User: I have a target and a three-helix minibinder to improve against it. The target is COX assembly mitochondrial protein from Eurotiomycetes, possibly only one domain of it.
Target sequence: MTTTNPRYNLRNPLPLSAAQEAEVKQLYYKRVRAYCAPEIKAFAECAVNRTVTATWVCRAQRLAMNSCMIEHAKPEEEDRAREEWFASHEERRRAKLEEQERVEKRREEVIRMMREDEQRKSEAKAKAAGKSS
Starting binder sequence: GPFFFLSKKELKELIKRAKRILREARADGDMDPEAVDLLLELLEKLEAKVDSSDDPREFEVIATLVFEVIRVYYFFPDD

Folding the sequences together gives this model.
Amino acid sequence: MTTTNPRYNLRNPLPLSAAQEAEVKQLYYKRVRAYCAPEIKAFAECAVNRTVTATWVCRAQRLAMNSCMIEHAKPEEEDRAREEWFASHEERRRAKLEEQERVEKRREEVIRMMREDEQRKSEAKAKAAGKSS
Amino acid sequence: GPFFFLSKKELKELIKRAKRILREARADGDMDPEAVDLLLELLEKLEAKVDSSDDPREFEVIATLVFEVIRVYYFFPDD
Repeated sequence: MTTTNPRYNLRNPLPLSAAQEAEVKQLYYKRVRAYCAPEIKAFAECAVNRTVTATWVCRAQRLAMNSCMIEHAKPEEEDRAREEWFASHEERRRAKLEEQERVEKRREEVIRMMREDEQRKSEAKAKAAGKSS
Repeated sequence: GPFFFLSKKELKELIKRAKRILREARADGDMDPEAVDLLLELLEKLEAKVDSSDDPREFEVIATLVFEVIRVYYFFPDD
């Protein structure tokens, strides 16, 4: 990060669009994951050779990972992500429009897949009830 | 207590989704690549375990692990 004082005053923030807030949110989650990378790795190292037993054997590592992420998943960290977003605003503007389209398409696809799973479960019930096509 | 089990096919699809999520995270630089590689290896082993098992209780345990992996990327713990 290059600055603690963005080009505009965080005490008087300008409203962001929904797409810009989504970009800030993604940067915020990335920052949390970066702070907790050692704990995430420790869990992964414990779990990879235990597979099914990892839920019990790696409990300490899972709790440490979860505690780290909860500690950093706070409004102050989101504010820092917002500062970082503004610091790169000019150079990010063109890429933002293209990224918005990609992110929205992926969100729609995930939602569609979840609804297809629900529909398949409903169709299985209807198929047992003799539904015709 | 009641068990809300994913079917074998549903659990395999969930694992495929988790692997896609991790591969994209690696490509985009969203997570430490060493951790991603370890989690991908875990998912491969869990998928193999699903293929060799018909035990719904084992599927429930595997699903819990897969959701924990997905939660690292999409959701933060219980927030």
What does the site look like?

Expert: The site is mostly helical, with a basic stretch (target K25, K30, R33, K41), a run of small and nonpolar residues (target A44, A47, V48, V52, A54) and a further patch around target R62, M65 and N66. Binder helix 2 lies along target K41 to V52, with L38, L39 and L42 packing there and K45 hydrogen-bonding to N49 and the backbone of V48. Binder helix 3 covers target V52 to T55 and reaches R62 and M65, while the loop at binder 29–32 sits by R33. The structures here are modelled, and every change in binding is a computed estimate, not a laboratory result.

User: Start with that loop: M31→D together with D32→E.

Expert: This mutant is predicted to improve binding, so both mutations carry forward. Binder M31 packs on target R33, whereas D31 packs on A34. D32 makes only slight contact with target A37 and K41; E32 packs on K41 and forms a salt bridge with it. The pose shifts too, and binder D30 trades a backbone hydrogen bond to R33 for a salt bridge. The longer acid at 32 probably reaches the lysine better, but the two mutations are not separated.

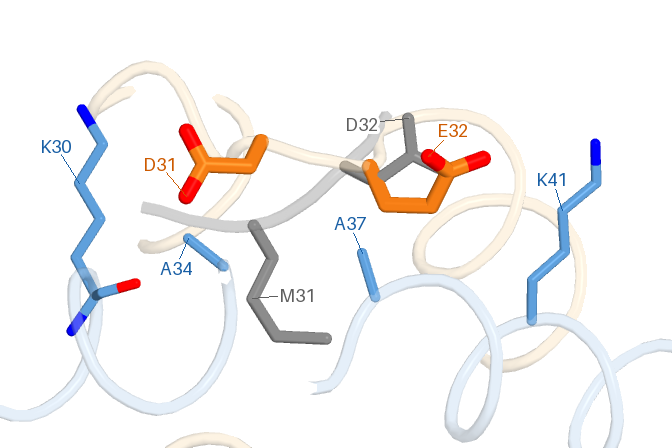
Binder M31→D and D32→E near target K30, A34, A37 and K41, with the old side chains gray, the new ones orange and the target blue; the old binder is laid onto the new pose. Dashes in these pictures mark polar contacts in a single prediction; the text counts only contacts that most of the models share.

User: Next, two more loop positions on that running best: G29→E and F75→D.

Expert: The pair is predicted to be harmless, no better and no worse, and the running best stays. Binder G29 gives up its backbone hydrogen bond to target K30, and E29 finds no lasting contact. F75 packs on target Y29, which D75 only grazes. Meanwhile binder D28 gains a salt bridge with K30, and D31 replaces D30 as the partner of R33. These new charge pairs may offset the lost aromatic packing.

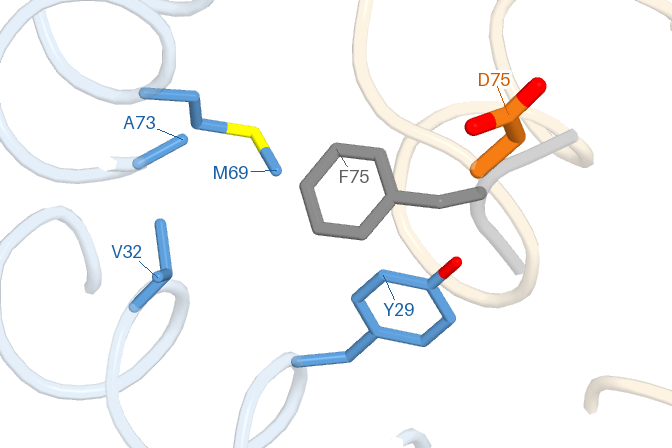
Binder F75→D beside target Y29, V32, M69 and A73.

User: What about E41→D in helix 2 with E58→R in helix 3?

Expert: Binding is predicted to be essentially unchanged, so neither mutation is kept. Binder position 41 packs on target V48 as either E or D, and position 58 packs on V52 as either E or R. Both target residues are uncharged, which may be why neither the shorter acid nor the reversed charge matters much.

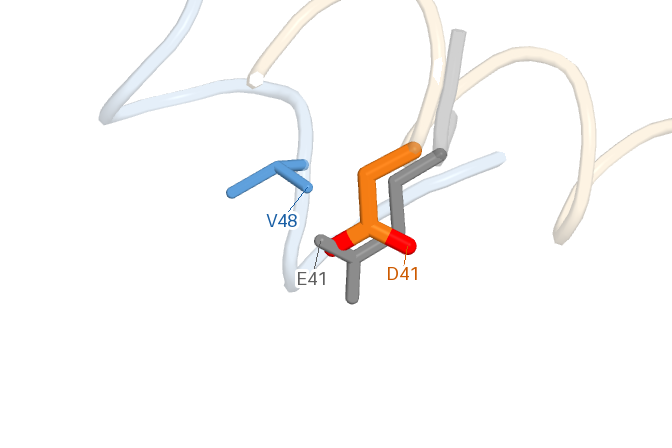
Binder E41→D against target V48.

User: Back to the loop, D31→P, now with E68→Q in helix 3.

Expert: The modelled interface improves, and this mutant becomes the running best with both mutations. Binder D31 packs on target A34 alone; P31 packs on K30, R33 and A34. Q68 keeps the hydrogen bond to target N66 and the packing on R62 that E68 has, and adds M65. The gain comes even though binder E32 loses its salt bridge with K41 and K49 loses its packing on V52. Broader nonpolar contact from P31 is a plausible contributor, though Q68 may share the credit.

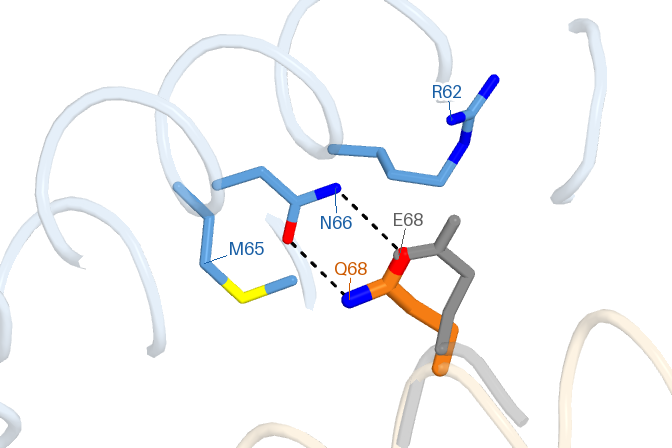
Binder E68→Q with target R62, M65 and N66.

User: Try larger aromatics at the end of helix 3: V72→W, plus Y74→F in the loop after it.

Expert: A large predicted loss, so the running best stands. Binder V72 packs on target R33, I40, M65 and M69, but W72 keeps only the two methionines. Y74 makes slight contact with target Q26 and Y29, and F74 with Y29 only. The pose shifts, and binder P31 loses R33 and A34. The bulky indole probably doesn't fit where the small valine does, though this mutant alone can't exclude a part for F74.

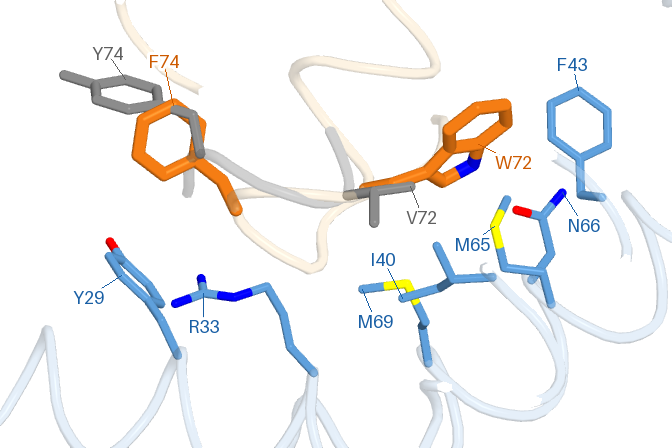
Binder V72→W and Y74→F around target Y29, R33, I40, F43, M65, N66 and M69.

User: Now something smaller: E32→T in the loop and L46→A in helix 2.

Expert: No real change is predicted, and the running best is retained. Binder E32 packs on target A37 and K41; T32 packs on R33 and A37 instead. L46 packs on target T51, which A46 hardly meets. Binder K49 regains V52 and L65 adds T51, which may make up for the trimmed leucine.

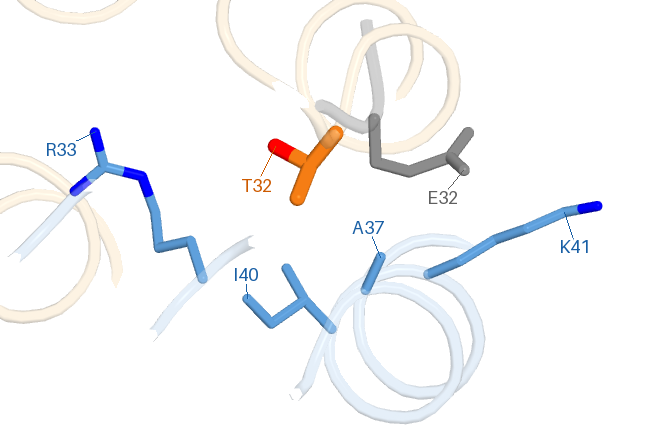
Binder E32→T near target R33, A37, I40 and K41.

User: How does P31→G fare, combined with A25→L in helix 1?

Expert: Much worse: binding is predicted to be strongly impaired, and neither mutation is carried on. Binder P31 packs on target K30, R33 and A34, while G31 holds no steady contact. Position 25 only grazes R33, as A or as L. Nearby, D28 loses its backbone hydrogen bond to K30. Glycine has no side chain to pack with, so it is the likelier cause, although the pair is never split.

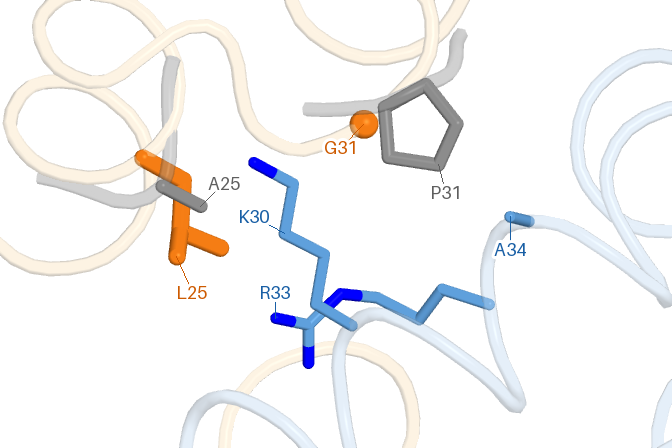
Binder P31→G and A25→L by target K30, R33 and A34.

User: Then the middle of the interface: L42→I in helix 2 and L65→W in helix 3.

Expert: The mutant ranks worse, and the running best holds. W65 actually gains contacts, packing on target F43 and A47 as well as A54 and T55, and hydrogen-bonding to the backbone of T51. But I42 keeps target A47 and V48 while losing T51, and there are losses nearby: binder L39 leaves F43, K45 its hydrogen bond to N49, and V61 its packing on T55. The larger W65 may be crowding its neighbors, but I42 could be at fault as well.

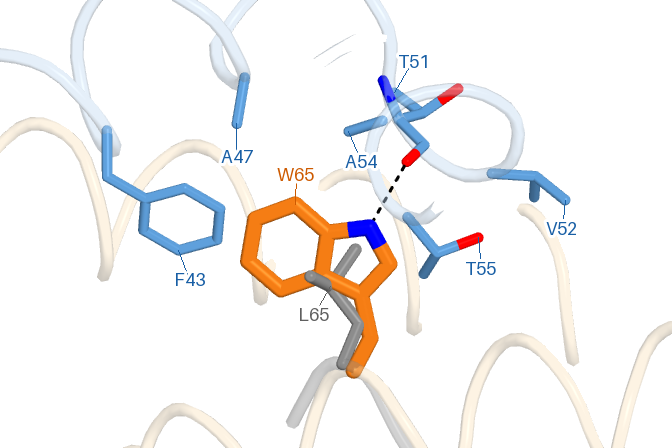
Binder L65→W among target F43, A47, T51, V52, A54 and T55.

User: D28→N in helix 1, with Y74→F again?

Expert: Predicted to be harmless, but no gain, so D28 and Y74 stay. Binder D28 has both a salt bridge and a backbone hydrogen bond with target K30; the uncharged N28 keeps just the backbone bond. The salt bridge therefore seems to add little. F74 is tolerated here, which makes W72 the main suspect in the earlier, badly impaired mutant.

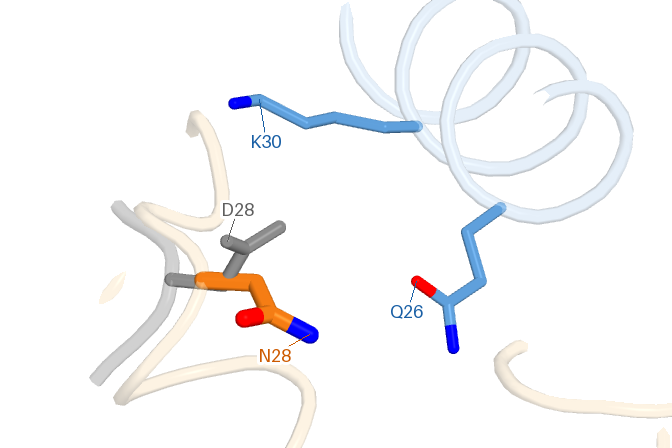
Binder D28→N near target Q26 and K30.

User: Consider the end of helix 2: L46→F and K49→Q.

Expert: It ranks level with the running best, which is kept. Binder F46 adds target V52 to the T51 packing that L46 has. Q49 makes only slight contact with T51 and V52, much as K49 does with V52. Binder L65 loses A54, which may cancel what the larger ring adds.

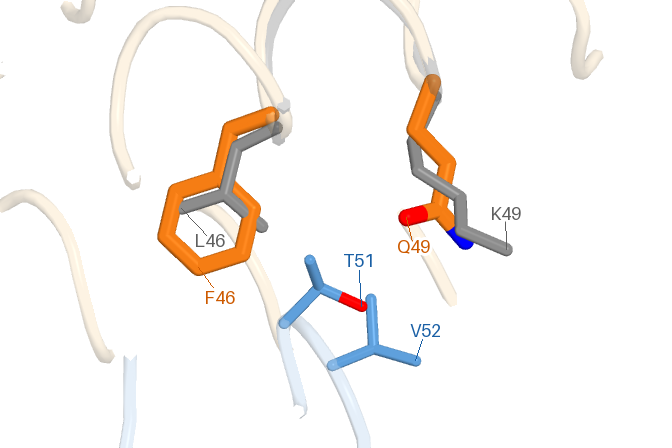
Binder L46→F and K49→Q by target T51 and V52.

User: What if Q68→S shortens that helix 3 side chain, alongside F75→L?

Expert: The prediction barely moves, and the running best is unchanged. Binder Q68 packs on target R62 and M65 and hydrogen-bonds to N66; S68 keeps only R62. F75 packs on target K25 and Y29, while L75 just brushes Y29. Binder P31 also loses K30. So many contacts vanish without a predicted penalty that the contacts don't explain the result.

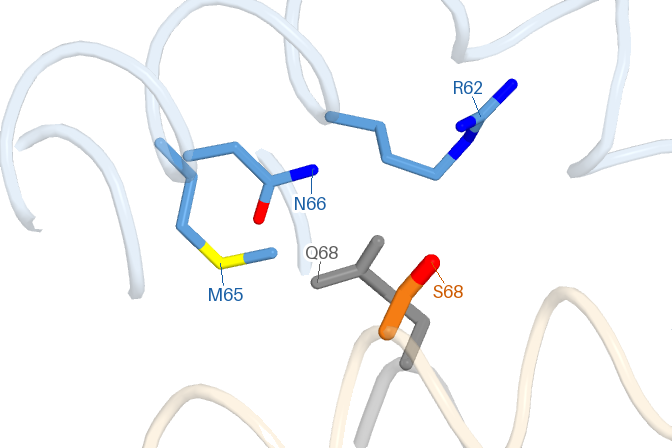
Binder Q68→S near target R62, M65 and N66.

User: And a greasy residue there, Q68→L, with L42→P in helix 2?

Expert: This one is predicted to be harmful, and the running best remains. L68 adds target F43 to R62 and M65 but gives up the hydrogen bond to N66. P42 packs only on target V48, where L42 also covers A47 and T51, and binder K45 loses its hydrogen bonds to N49 and the backbone of V48. Proline fits poorly inside a helix, a likely reason for the loss, though L68 may contribute.

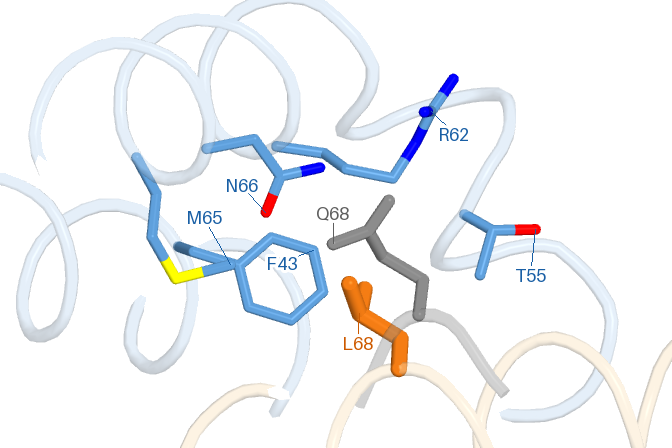
Binder Q68→L with target F43, T55, R62, M65 and N66.

User: Now a charge reversal in helix 2, E34→R, plus L38→M.

Expert: Neither gain nor loss is predicted, so both mutations are dropped. Binder E34 has a salt bridge with target K41 but also sits close to the like-charged E45. R34 loses that salt bridge and places its own positive charge near K41. M38 packs on target A44, E45 and V48 just as L38 does. The contacts would suggest a penalty from R34, and they don't show why none appears.

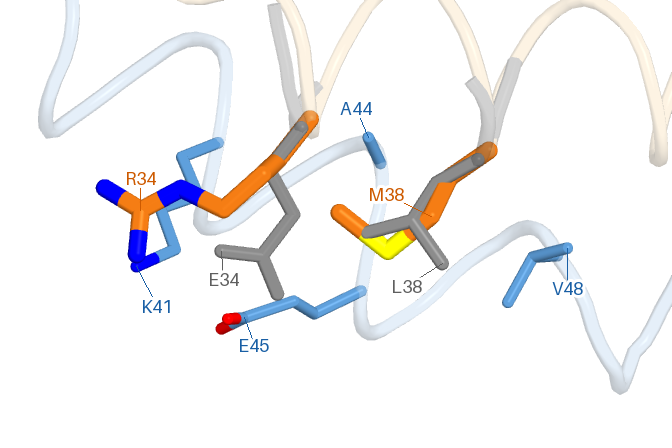
Binder L38→M and E34→R around target K41, A44, E45 and V48.

User: E32→T again, this time with Q68→T?

Expert: Once more the ranking is about even, and the running best stays. T32 again packs on target R33 and A37 in place of A37 and K41. T68 packs on F43 and R62, losing M65 and the hydrogen bond to N66. The pose shifts, and binder V72 loses R33. Both positions seem to tolerate a small polar residue, at least in this pairing.

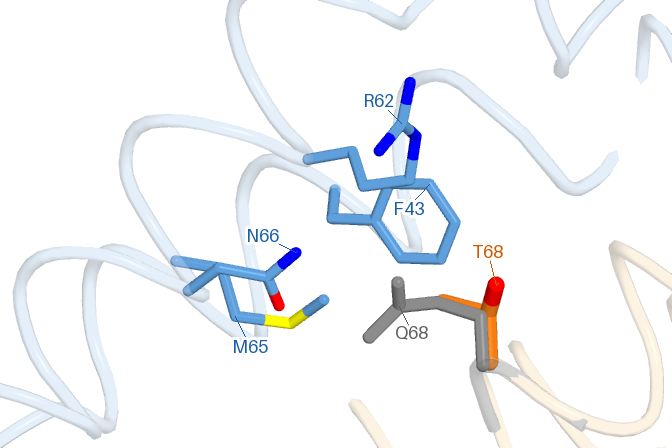
Binder Q68→T by target F43, R62, M65 and N66.

User: Keep E32→T and pair it with V61→H in helix 3.

Expert: Still no meaningful change, and the running best is not replaced. H61 packs on target V52 and T55 as V61 does, then adds packing on W56 and a hydrogen bond to T55. Binder A35 loses K41, as it does in the mutant pairing T32 with A46. The extra contacts of H61 bring no predicted gain, and the contacts don't settle why.

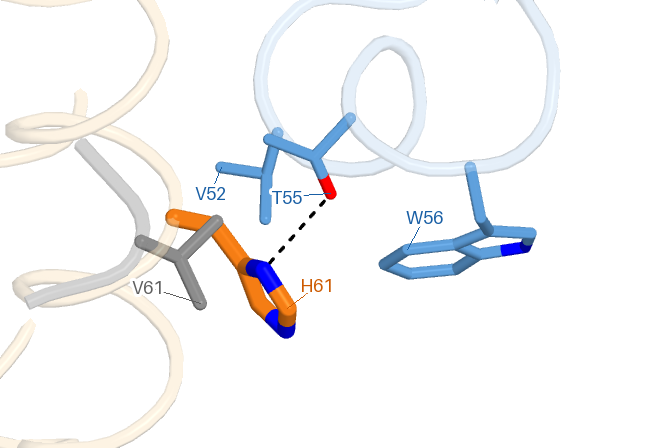
Binder V61→H with target V52, T55 and W56.

User: And Q68→N with Y73→R at the end of helix 3?

Expert: The modelled interface deteriorates, so neither mutation is adopted. N68 keeps the hydrogen bond to target N66 and the packing on R62 but loses M65. Binder Y73 packs on target R33; R73 hydrogen-bonds to Q26 instead and sits near R33 with the same charge. That repulsion is a plausible cause, but N68 is not ruled out.

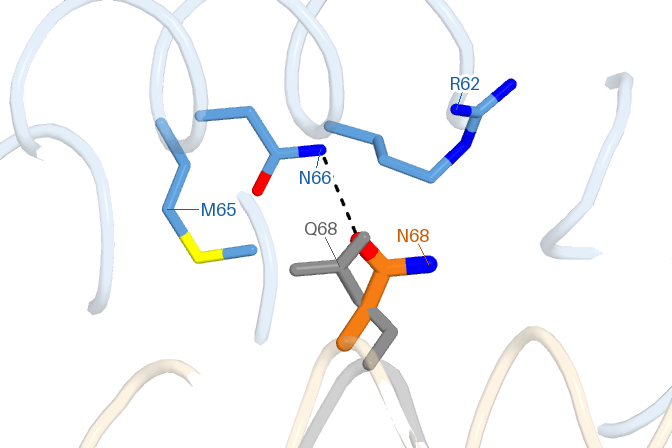
Binder Q68→N near target R62, M65 and N66.

User: Which design comes out on top, then?

Expert: The one carrying M31→P, D32→E and E68→Q relative to the start, which it is predicted to outrank.
Best design: GPFFFLSKKELKELIKRAKRILREARADGDPEPEAVDLLLELLEKLEAKVDSSDDPREFEVIATLVFQVIRVYYFFPDD

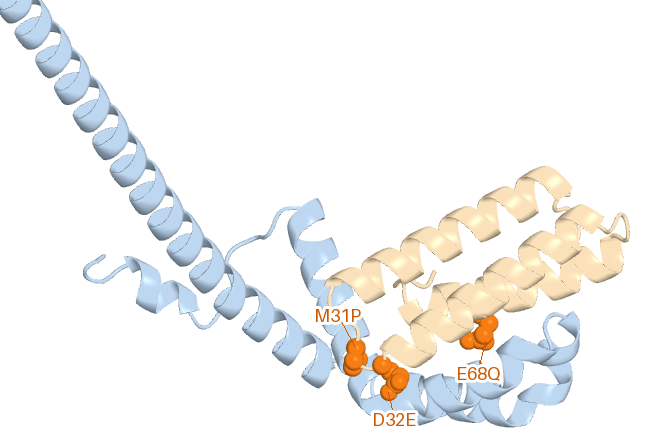
The whole complex, with the target pale blue, the binder pale orange and the side chains that differ from the start as orange spheres.

User: What does this target want from a binder?

Expert: The predictions favor a nonpolar helix 2 face, with binder L38, L39 and L42 against target F43 to T51 and K45 hydrogen-bonding at V48 and N49. Leucine is the safest choice at 42, since both mutants that replace it rank worse, each with a second mutation. Position 38 also accepts methionine, and 46 accepts alanine or phenylalanine.

In the loop, proline at 31 looks best for packing on target K30, R33 and A34; glycine there is the change to avoid, with the caveat that it was paired. Acids suit the basic stretch, but no single salt bridge looks essential: T32, N28 and even R34 are tolerated.

On helix 3, keep a compact valine at 72, because tryptophan goes with a large predicted loss. Leucine at 65 and tyrosine at 73 also look worth keeping, though the evidence against W65 and R73 comes from paired mutations. At 68, glutamine is in the best design and serine or threonine is tolerated, while leucine and asparagine appear only in worse-ranked pairs. Above all, added contacts are no guarantee: W65 and H61 both gain them without a predicted improvement.